# Mutating a nanobody against ejaculatory bulb-specific protein 3-like

The target was ejaculatory bulb-specific protein 3-like from Nesoprosopis.

Target sequence: MRCYIVLLTLSLLACTYAQDRYSDRYDNIDILSILGNEQQRNEYYNCLMGMGPCVTEAQNYFKGIFPEMITTNCRKCTPRQNVYLFMVQNWYQRNQPERWTALVNRMNSIQQQSQPSGT

Starting nanobody, numbered sequentially: QVQLQESGGGLVQAGGSLRLSCAASGTSFSSYDFGWYRQAPGKERELVAGILRGGDTFYADSVKSRFTISRDNAKNTVYLQMNSLKPEDTAVYYCAAIRPASPNAMYWGQGTQVTVSS

Modelled complex:
């Protein structure tokens, strides 16, 4: 946790904590519409799994952060991204639970490969 | 490992209100996210409202401003306050608990019937 002193006025010193959170740049996606559309849903899934191309900037962005999102229980997520994870997990566990398990396992594998091995 | 029991359903006139309760038993209530879902005859079960373990809430557009989800960690209970009810809100309402980012962590209650007559 980092503390930055931000001078907002000459009469006030405020200490604000810079939160280590993901960018909110793509927090405007319509996650329910994506999940309800088989083609868009599969496009995202295949992008995240490395089984197909990531065709939008949002897809590329979420592919980059999703392994850490899963393995840290969304520690760095914005409030909107926490909702996204809830809705994605909810849809897959209800409709295609084996695909959810495969996705979680893939994310754990990717994150383990990106860290120094001590064991 | 969490068990859920819904209550508070019934028959109500259009424009009326109901408050649904979802009592959770088991451990770690505060570590779960919760959702209220509904399933009308012939339709798929849909998410109506959710409340995350940190207290943030979200709603389906069809119920926004009319429904309010809340949780009381001291009572291990999730609530759905439903105001300005419409016949289209008629459905079985289910509570679900979700352990975030876990492969097998979604638990359902048995449901409670809500019927809104015109």
């Amino acid at each position: 946790m980092r503390c930055y002193i931000v001078l907002l006025t000459l009469s006030l010193l405020a200490c604000t904590y810079a939160q280590d959170r993901y960018s909110d740049r793509y927090d405007n996606i319509d996650i329910l519409s994506i999940l309800g559309n088989e083609q868009q849903r599969n496009e995202y899934y295949n992008c995240l799994m490395g089984m197909g191309p990531c065709v939008t900037e949002a897809q590329n962005y979420f592919k980059g952060i999703f392994p850490e999102m899963i393995t840290t229980n969304c520690r760095k997520c914005t409030p909107r991204q926490n909702v996204y994870l809830f809705m994605v997990q909810n849809w897959y566990q209800r409709n295609q639970p084996e695909r959810w398990t495969a996705l979680v396992n893939r994310m754990n594998s990717i994150q383990q490969q990106s860290q120094p091995s001590g064991t | 490992q969490v068990q859920l029991q819904e209550s508070g359903g019934g028959l109500v006139q259009a424009g009326g209100s109901l408050r649904l309760s979802c009592a959770a038993s088991g451990t770690s209530f505060s570590s779960y996210d919760f959702g209220w879902y509904r399933q009308a005859p012939g339709k798929e079960r849909e998410l109506v409202a959710g409340i995350l373990r940190g207290g943030d809430t979200f709603y389906a557009d069809s119920v926004k401003s009319r429904f309010t989800i809340s949780r009381d960690n001291a009572k291990n209970t999730v609530y759905l306050q439903m105001n300005s009810l419409k016949p289209e809100d008629t459905a079985v309402y289910y509570c679900a608990a979700i352990r975030p980012a876990s492969p097998n962590a979604m638990y359902w209650g048995q449901g409670t019937q809500v019927t809104v007559s015109s």

All structures and binding effects described here came from computer predictions, not from experiments.

## Round 1: D33->V + P100->S

In the nanobody's CDR1 loop, D33 rested against target F86, while P100 in CDR3 only grazed target N73 and Q89. Replacing them with valine and serine reduced predicted binding, so the starting sequence remained the working design.

The variant could not be placed reliably on the target, leaving no new contacts to interpret. Proline restricts the backbone, and losing it may have loosened CDR3.

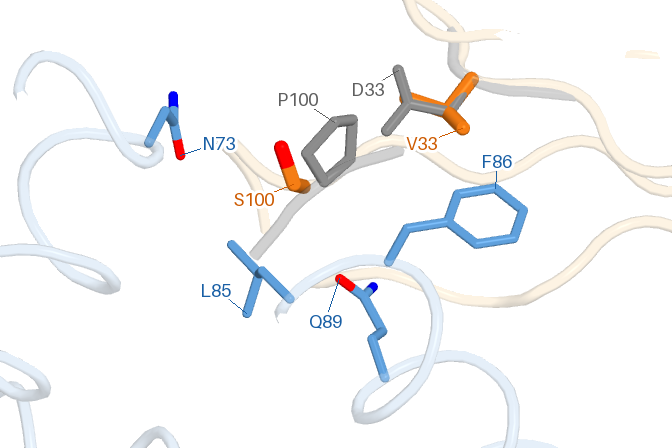
P100->S and D33->V are overlaid on the starting pose, with old side chains gray, new ones orange, and target N73, L85, F86 and Q89 blue. Throughout, dashed lines are the polar contacts of just the one model drawn; the text follows the consensus of the predictions, so the two can differ.

## Round 2: P100->S + N104->G

The same proline mutation was paired with glycine at CDR3 residue N104, which had brushed target Q93. The pair was predicted to be harmful and was dropped.

Again no dependable binding geometry emerged. Suspicion fell on the shared P100->S, although it was never tested alone.

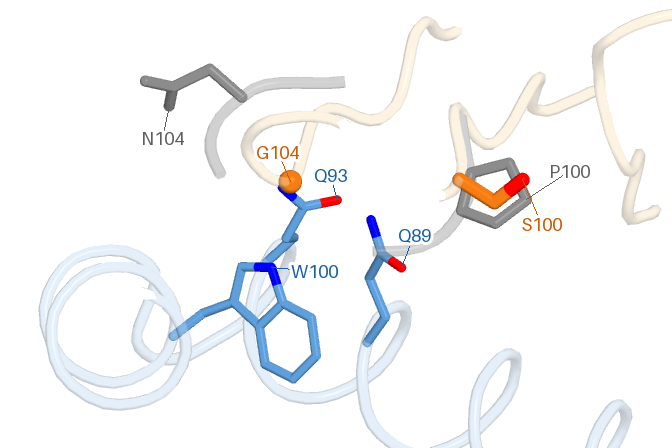
P100->S and N104->G are overlaid on the starting pose near target Q89, Q93 and W100.

## Round 3: R99->E + P103->S

In CDR3, R99 made a backbone hydrogen bond to target Q89, and P103 made one to target Q93 while leaning on target V104. Glutamate and serine here were predicted to destabilize the complex, and neither was kept.

With the placement uncertain, contacts could not show whether the charge reversal or the lost proline mattered.

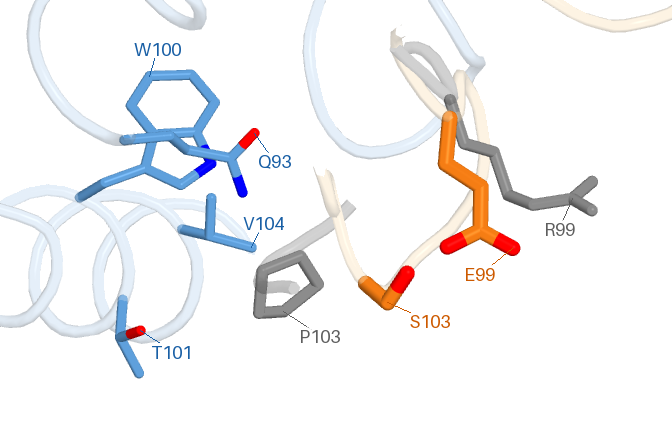
P103->S and R99->E are overlaid on the starting pose near target Q93, W100, T101 and V104.

## Round 4: I98->L + A101->S

CDR3 residue I98 lay against target F86 and Q89. Nearby, A101 touched target I70 and made a backbone hydrogen bond to target Q89. With leucine and serine, predicted binding improved greatly, and this became the working design.

L98 additionally reached target N90, and S101 bonded to target N73 through both backbone and side chain. Binder P100 settled against target L85, although binder S102 lost backbone bonds to target Q89 and Q93. A differently branched side chain and a new hydroxyl probably reseated the loop, but their contributions could not be separated.

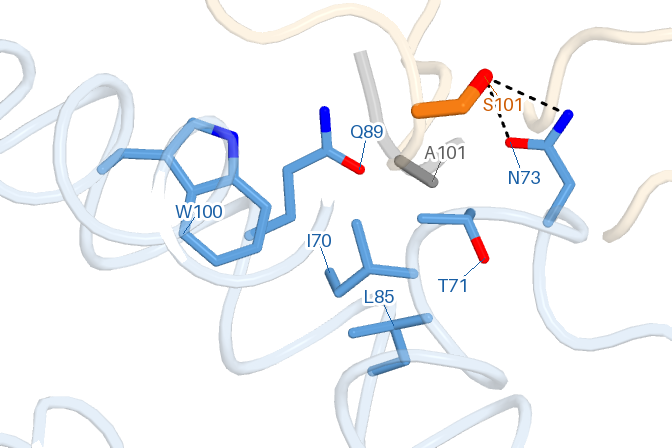
A101->S is shown with target I70, T71, N73 and Q89.

## Round 5: G54->S + R99->L + A105->G

G54 in CDR2 had no steady partner. In CDR3, R99 touched target N73 and kept its backbone bond to target Q89, while A105 skimmed target Q89 and Q93. The three mutations were predicted to stabilize the complex and were carried forward.

S54 still lacked a steady contact, L99 preserved the bond to target Q89, and G105 added another backbone bond to it. Binder P100 also met target N73. Removing the methyl group at 105 may have let the backbone approach more closely.

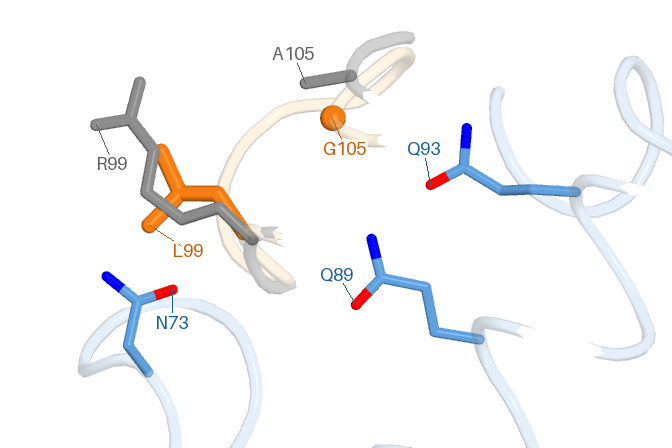
R99->L and A105->G appear beside target N73, Q89 and Q93.

## Round 6: L52->Y + F58->L + L99->S

In CDR2, L52 covered target N82, V83 and F86, and F58 covered target V83, F86 and M87. Binder L99 supplied its backbone bond to target Q89. Predicted binding was sharply reduced by mutating all three, and the working design stood.

No trustworthy pose was obtained. Enlarging one side chain and shrinking another over the same largely hydrophobic patch could have spoiled the fit, but this was conjecture.

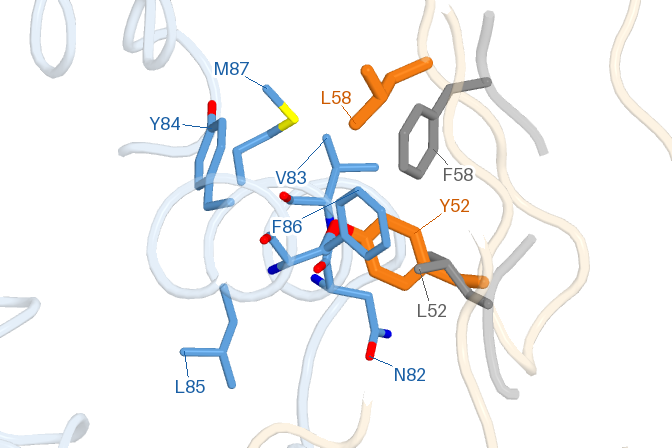
L52->Y and F58->L are shown with target N82, V83, F86 and M87.

## Round 7: D33->A + L52->T

Binder D33 and L52 both bordered target F86, with L52 also touching target N82 and V83. The smaller alanine and threonine were predicted to be helpful, and both entered the working design.

A33 stayed on target F86, while T52 kept only target N82 and V83. Binder S54 gained a hydrogen bond to target N82, D56 met target P79, and S101 formed a backbone-to-backbone bond with target I70. Binder R53 lost its bond to target N73.

Removing a charge beside an aromatic ring, or letting CDR2 sit closer, could explain the gain. Valine had also removed that charge in round 1, but it was bulkier and came with P100->S.

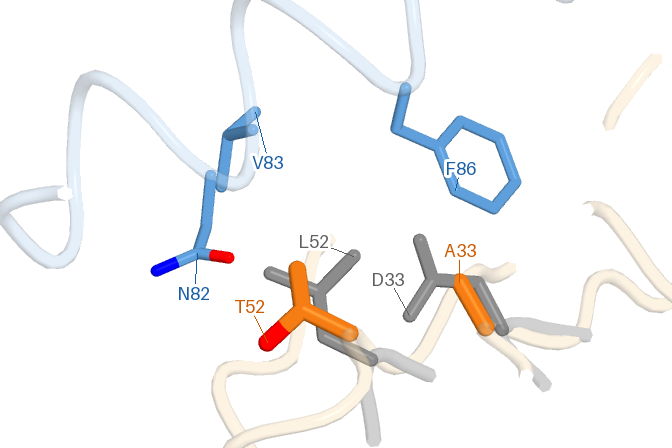
L52->T and D33->A appear with target N82, V83 and F86.

## Round 8: L98->A + P103->G

Binder L98 spanned target F86, Q89 and N90. Binder P103 sat on target T101 and V104, with a backbone bond to the former. Trimming both was predicted to destabilize the complex severely, so the variant was discarded.

A98 hardly reached the target, and G103 retained the bond without the packing. Binder F58 also left target F86. New hydrogen bonds elsewhere apparently could not replace the lost nonpolar contact.

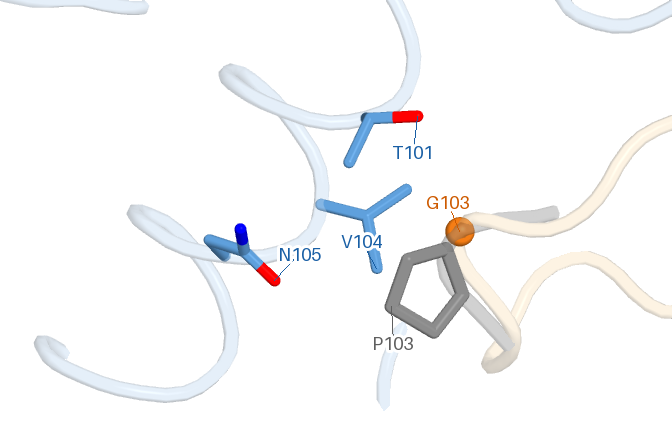
P103->G is shown beside target T101, V104 and N105.

## Round 9: F58->V + G105->H

The ring of binder F58 lay across target V83, F86 and M87, and the backbone of G105 by now bonded to target Q89 and Q93. Valine and histidine reduced predicted binding and were set aside.

V58 touched the same three residues, but H105 lost both bonds, and neighboring M106 lost its bond to target Q93. This suggested little room for a side chain at 105, though valine's smaller surface may also have mattered.

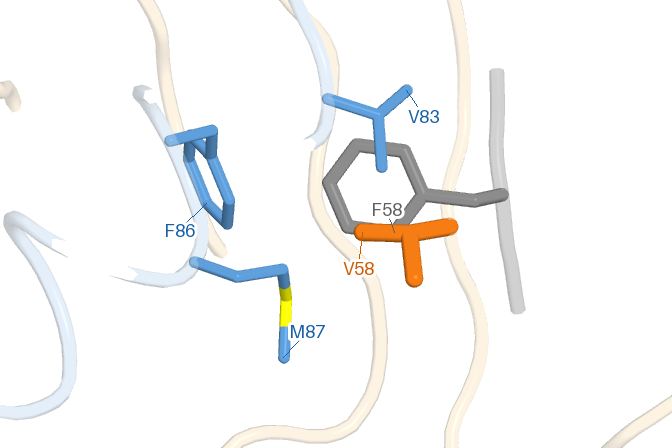
F58->V is shown against target V83, F86 and M87.

## Round 10: T52->Y + R53->Q + M106->G

In CDR2, T52 touched target N82 and V83, and R53 touched target N73. In CDR3, M106 lay along target Q93 and R94. The triple mutation was predicted to be very harmful and was not adopted.

Y52 added contact with target F86, and Q53 bonded to the backbone of target N73. However, G106 kept only its backbone bond, and framework residues Y37 and R45 lost hydrogen bonds to target N90 and R94, respectively. The local gains seemed to be outweighed by a loosened framework edge.

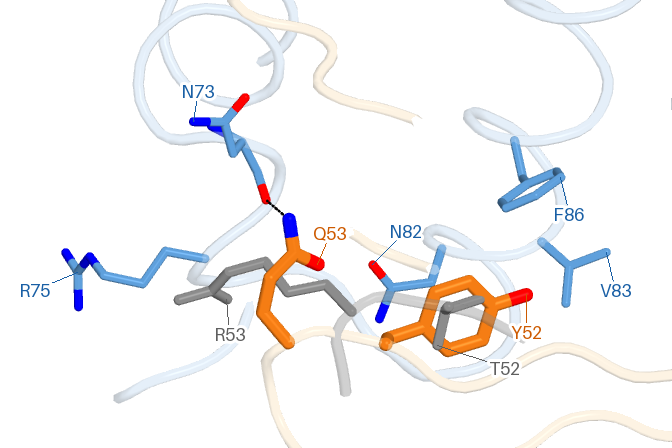
T52->Y and R53->Q appear with target N73, N82, V83 and F86.

## Round 11: L99->R + S101->R + M106->F

Binder L99 contacted target N73 and Q89, S101 nestled among target I70, T71 and N73, and M106 rested on target Q93 and R94. Larger residues at all three sites greatly reduced predicted binding, leaving the working design unchanged.

R99 made only glancing contact, and R101 lacked serine's side-chain bond to target N73. F106 shifted onto target F86, Q89 and N90, while binder Y37 lost its hold on target N90 and R94. The new ring may have displaced that tyrosine.

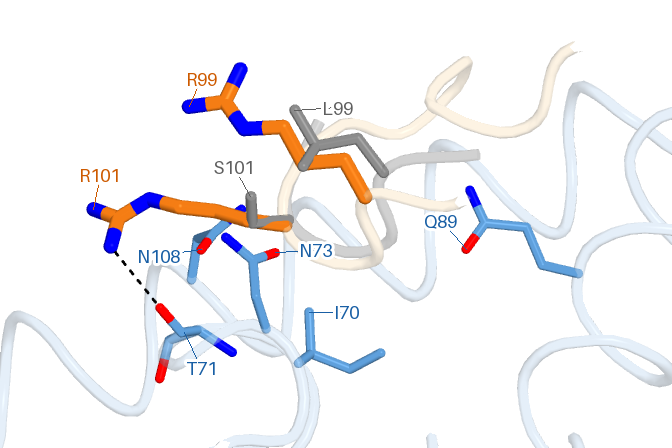
S101->R and L99->R are shown with target I70, T71, N73, Q89 and N108.

## Round 12: G35->S + L98->A + L99->F

G35 in CDR1 scarcely met target F86. Binder L98 covered target F86, Q89 and N90, and L99 touched target N73 and bonded to target Q89. These mutations were predicted to destabilize the complex strongly and were dropped.

S35 reached target F86, but A98 lost its packing and F99 lost the backbone bond. As in round 8, binder F58 left target F86. Two large setbacks involving alanine suggested that position 98 needed more bulk, though neither isolated it.

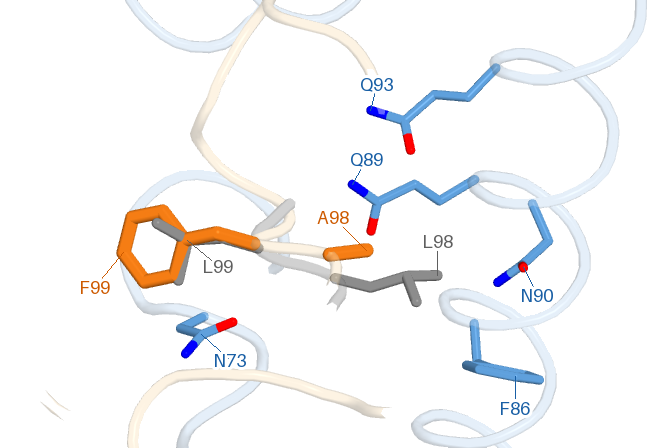
L98->A and L99->F appear near target N73, F86, Q89 and N90.

## Round 13: F58->H + P100->W

Binder F58 occupied the patch formed by target V83, F86 and M87, while P100 fitted against target I70, N73 and L85. Histidine and tryptophan were predicted to be highly harmful together, and neither was retained.

W100 made broad contact, including hydrogen bonds to target N73 and Q89. Yet H58 held only target M87, and binder Y37 and R45 lost contacts with target R94. Histidine was probably too polar for its patch, and tryptophan may have tilted the binder.

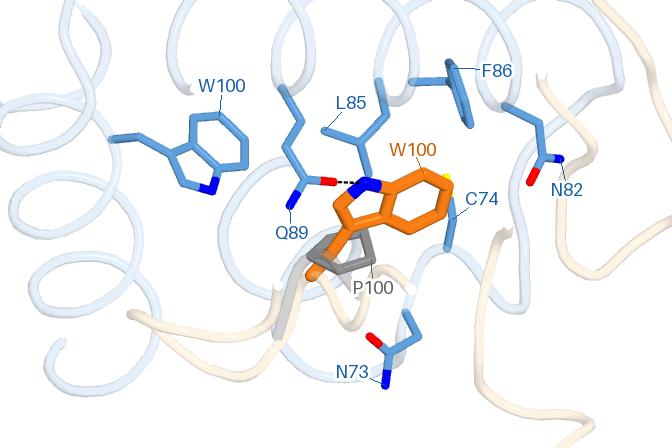
P100->W is shown among target N73, C74, L85, F86 and Q89.

## Round 14: D56->Y + L99->T

D56 in CDR2 leaned on target P79, and binder L99 contacted target N73 and Q89. Predicted binding was reduced with tyrosine and threonine, so the working design stayed.

Y56 extended to target V83, and T99 hydrogen-bonded to target N73. Meanwhile, binder S54 and N104 lost bonds to target N82 and T101, respectively. The new interactions perhaps came at the expense of better ones.

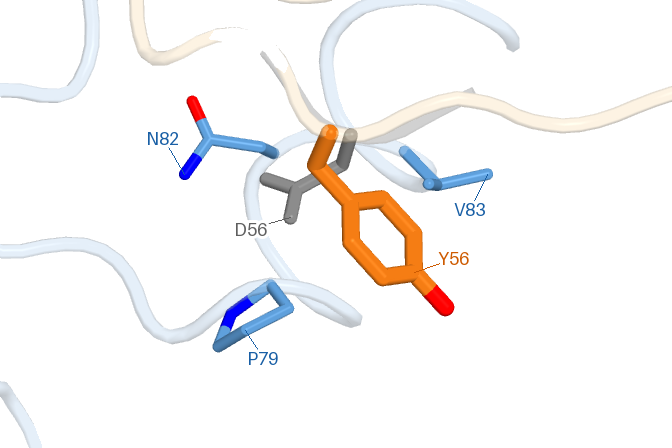
D56->Y appears beside target P79, N82 and V83.

## Round 15: G35->M + P103->T

Binder G35 lay at the fringe of target F86, and P103 engaged target T101 and V104. The pair of mutations was predicted to destabilize the complex markedly and was discarded.

M35 pressed on target F86, but framework L47 lost contact with that ring. T103 kept its packing without the backbone bond to target T101. Methionine may have crowded an occupied site, while threonine may have held the loop less firmly than proline.

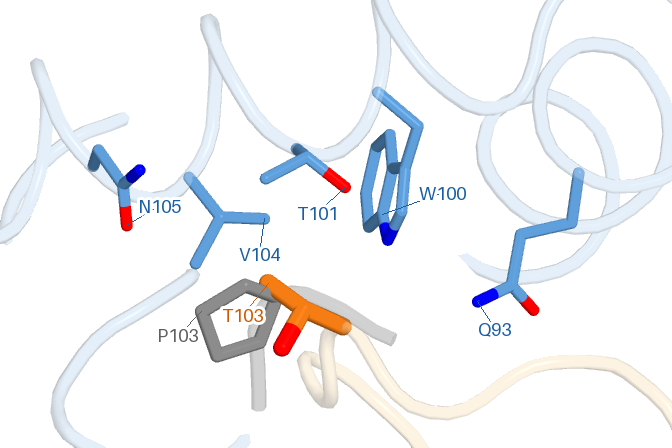
P103->T is shown with target W100, T101, V104 and N105.

## Round 16: S31->N + L98->Y + S102->I

S31 in CDR1 brushed target N73, and S102 in CDR3 brushed target W100 and V104. Binder L98 sat on target F86, Q89 and N90. The combination was predicted to be harmful and was not kept.

N31 and I102 remained peripheral. Y98 preserved leucine's contacts and added a hydrogen bond to target N90, but binder Y37 stopped packing there, and P103 lost its bond to target T101. The two tyrosines possibly competed for space.

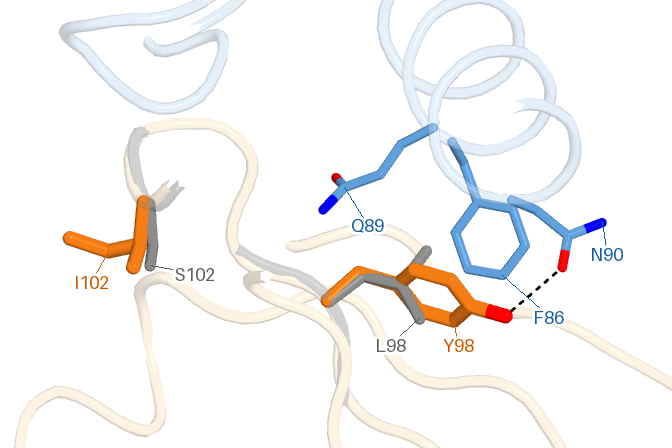
L98->Y and S102->I appear with target F86, Q89 and N90.

## Round 17: S101->F + S102->T

Binder S101 hydrogen-bonded to target I70 and N73, while S102 only skimmed target W100 and V104. Phenylalanine and threonine reduced predicted binding substantially, and the working design was retained.

F101 lay against target I70, N73, C74 and L85 and traded serine's bonds for a backbone bond to target Q89. T102 gained one to target W100, but binder L98 and L99 each lost some packing. Together with round 11, this suggested that position 101 suited a small polar residue.

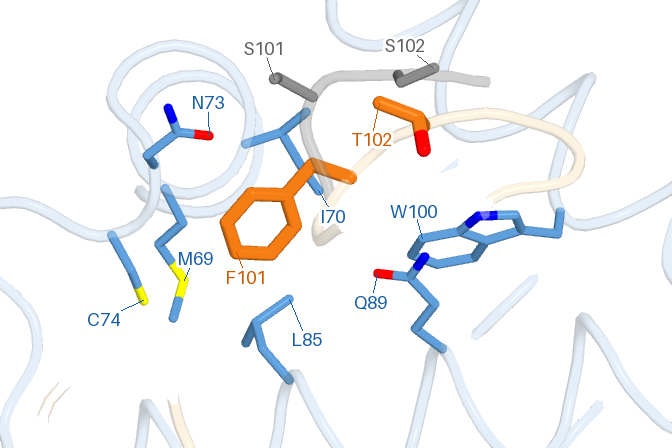
S101->F and S102->T are shown with target I70, N73, L85, Q89 and W100.

## The final design

The best design was the one from round 7, with predicted binding greatly improved over the start and a confidently modelled interface. It carried D33->A + L52->T + G54->S + I98->L + R99->L + A101->S + A105->G.

Final sequence: QVQLQESGGGLVQAGGSLRLSCAASGTSFSSYAFGWYRQAPGKERELVAGITRSGDTFYADSVKSRFTISRDNAKNTVYLQMNSLKPEDTAVYYCAALLPSSPNGMYWGQGTQVTVSS

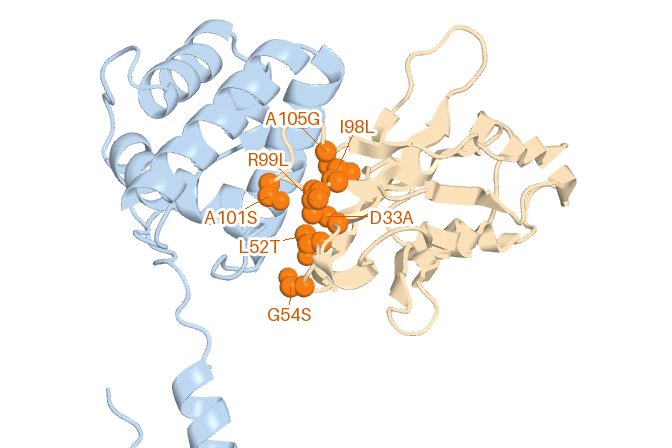
The whole complex is shown with the target pale blue, the binder pale orange, and side chains that differ from the start as orange spheres.

## What this target wants from a binder

Because mutations always came in groups, preferences at single positions remained inferences. The predictions favored a hydrophobic cover for target V83, F86 and M87, built from binder L47, aromatic F58, medium-sized L98 and small A33. Beside it, the small polar binder residues T52 and S54 suited target N82.

In CDR3, they favored prolines at 100 and 103 for shape and packing, serine at 101 for hydrogen bonds to target I70 and N73, and glycine at 105 for backbone bonds to target Q89 and Q93. Binder L99 added a backbone bond to target Q89, while Y37, R45 and M106 held the edge formed by target N90, Q93 and R94.

The predictions disfavored replacing those prolines, cutting position 98 back to alanine, making 58 smaller or polar, and putting bulky residues at binder positions 35, 52, 100, 101 or 105. Large side chains often gained local contacts while others disappeared, so the favored designs were those that kept CDR2, CDR3 and the framework seated together.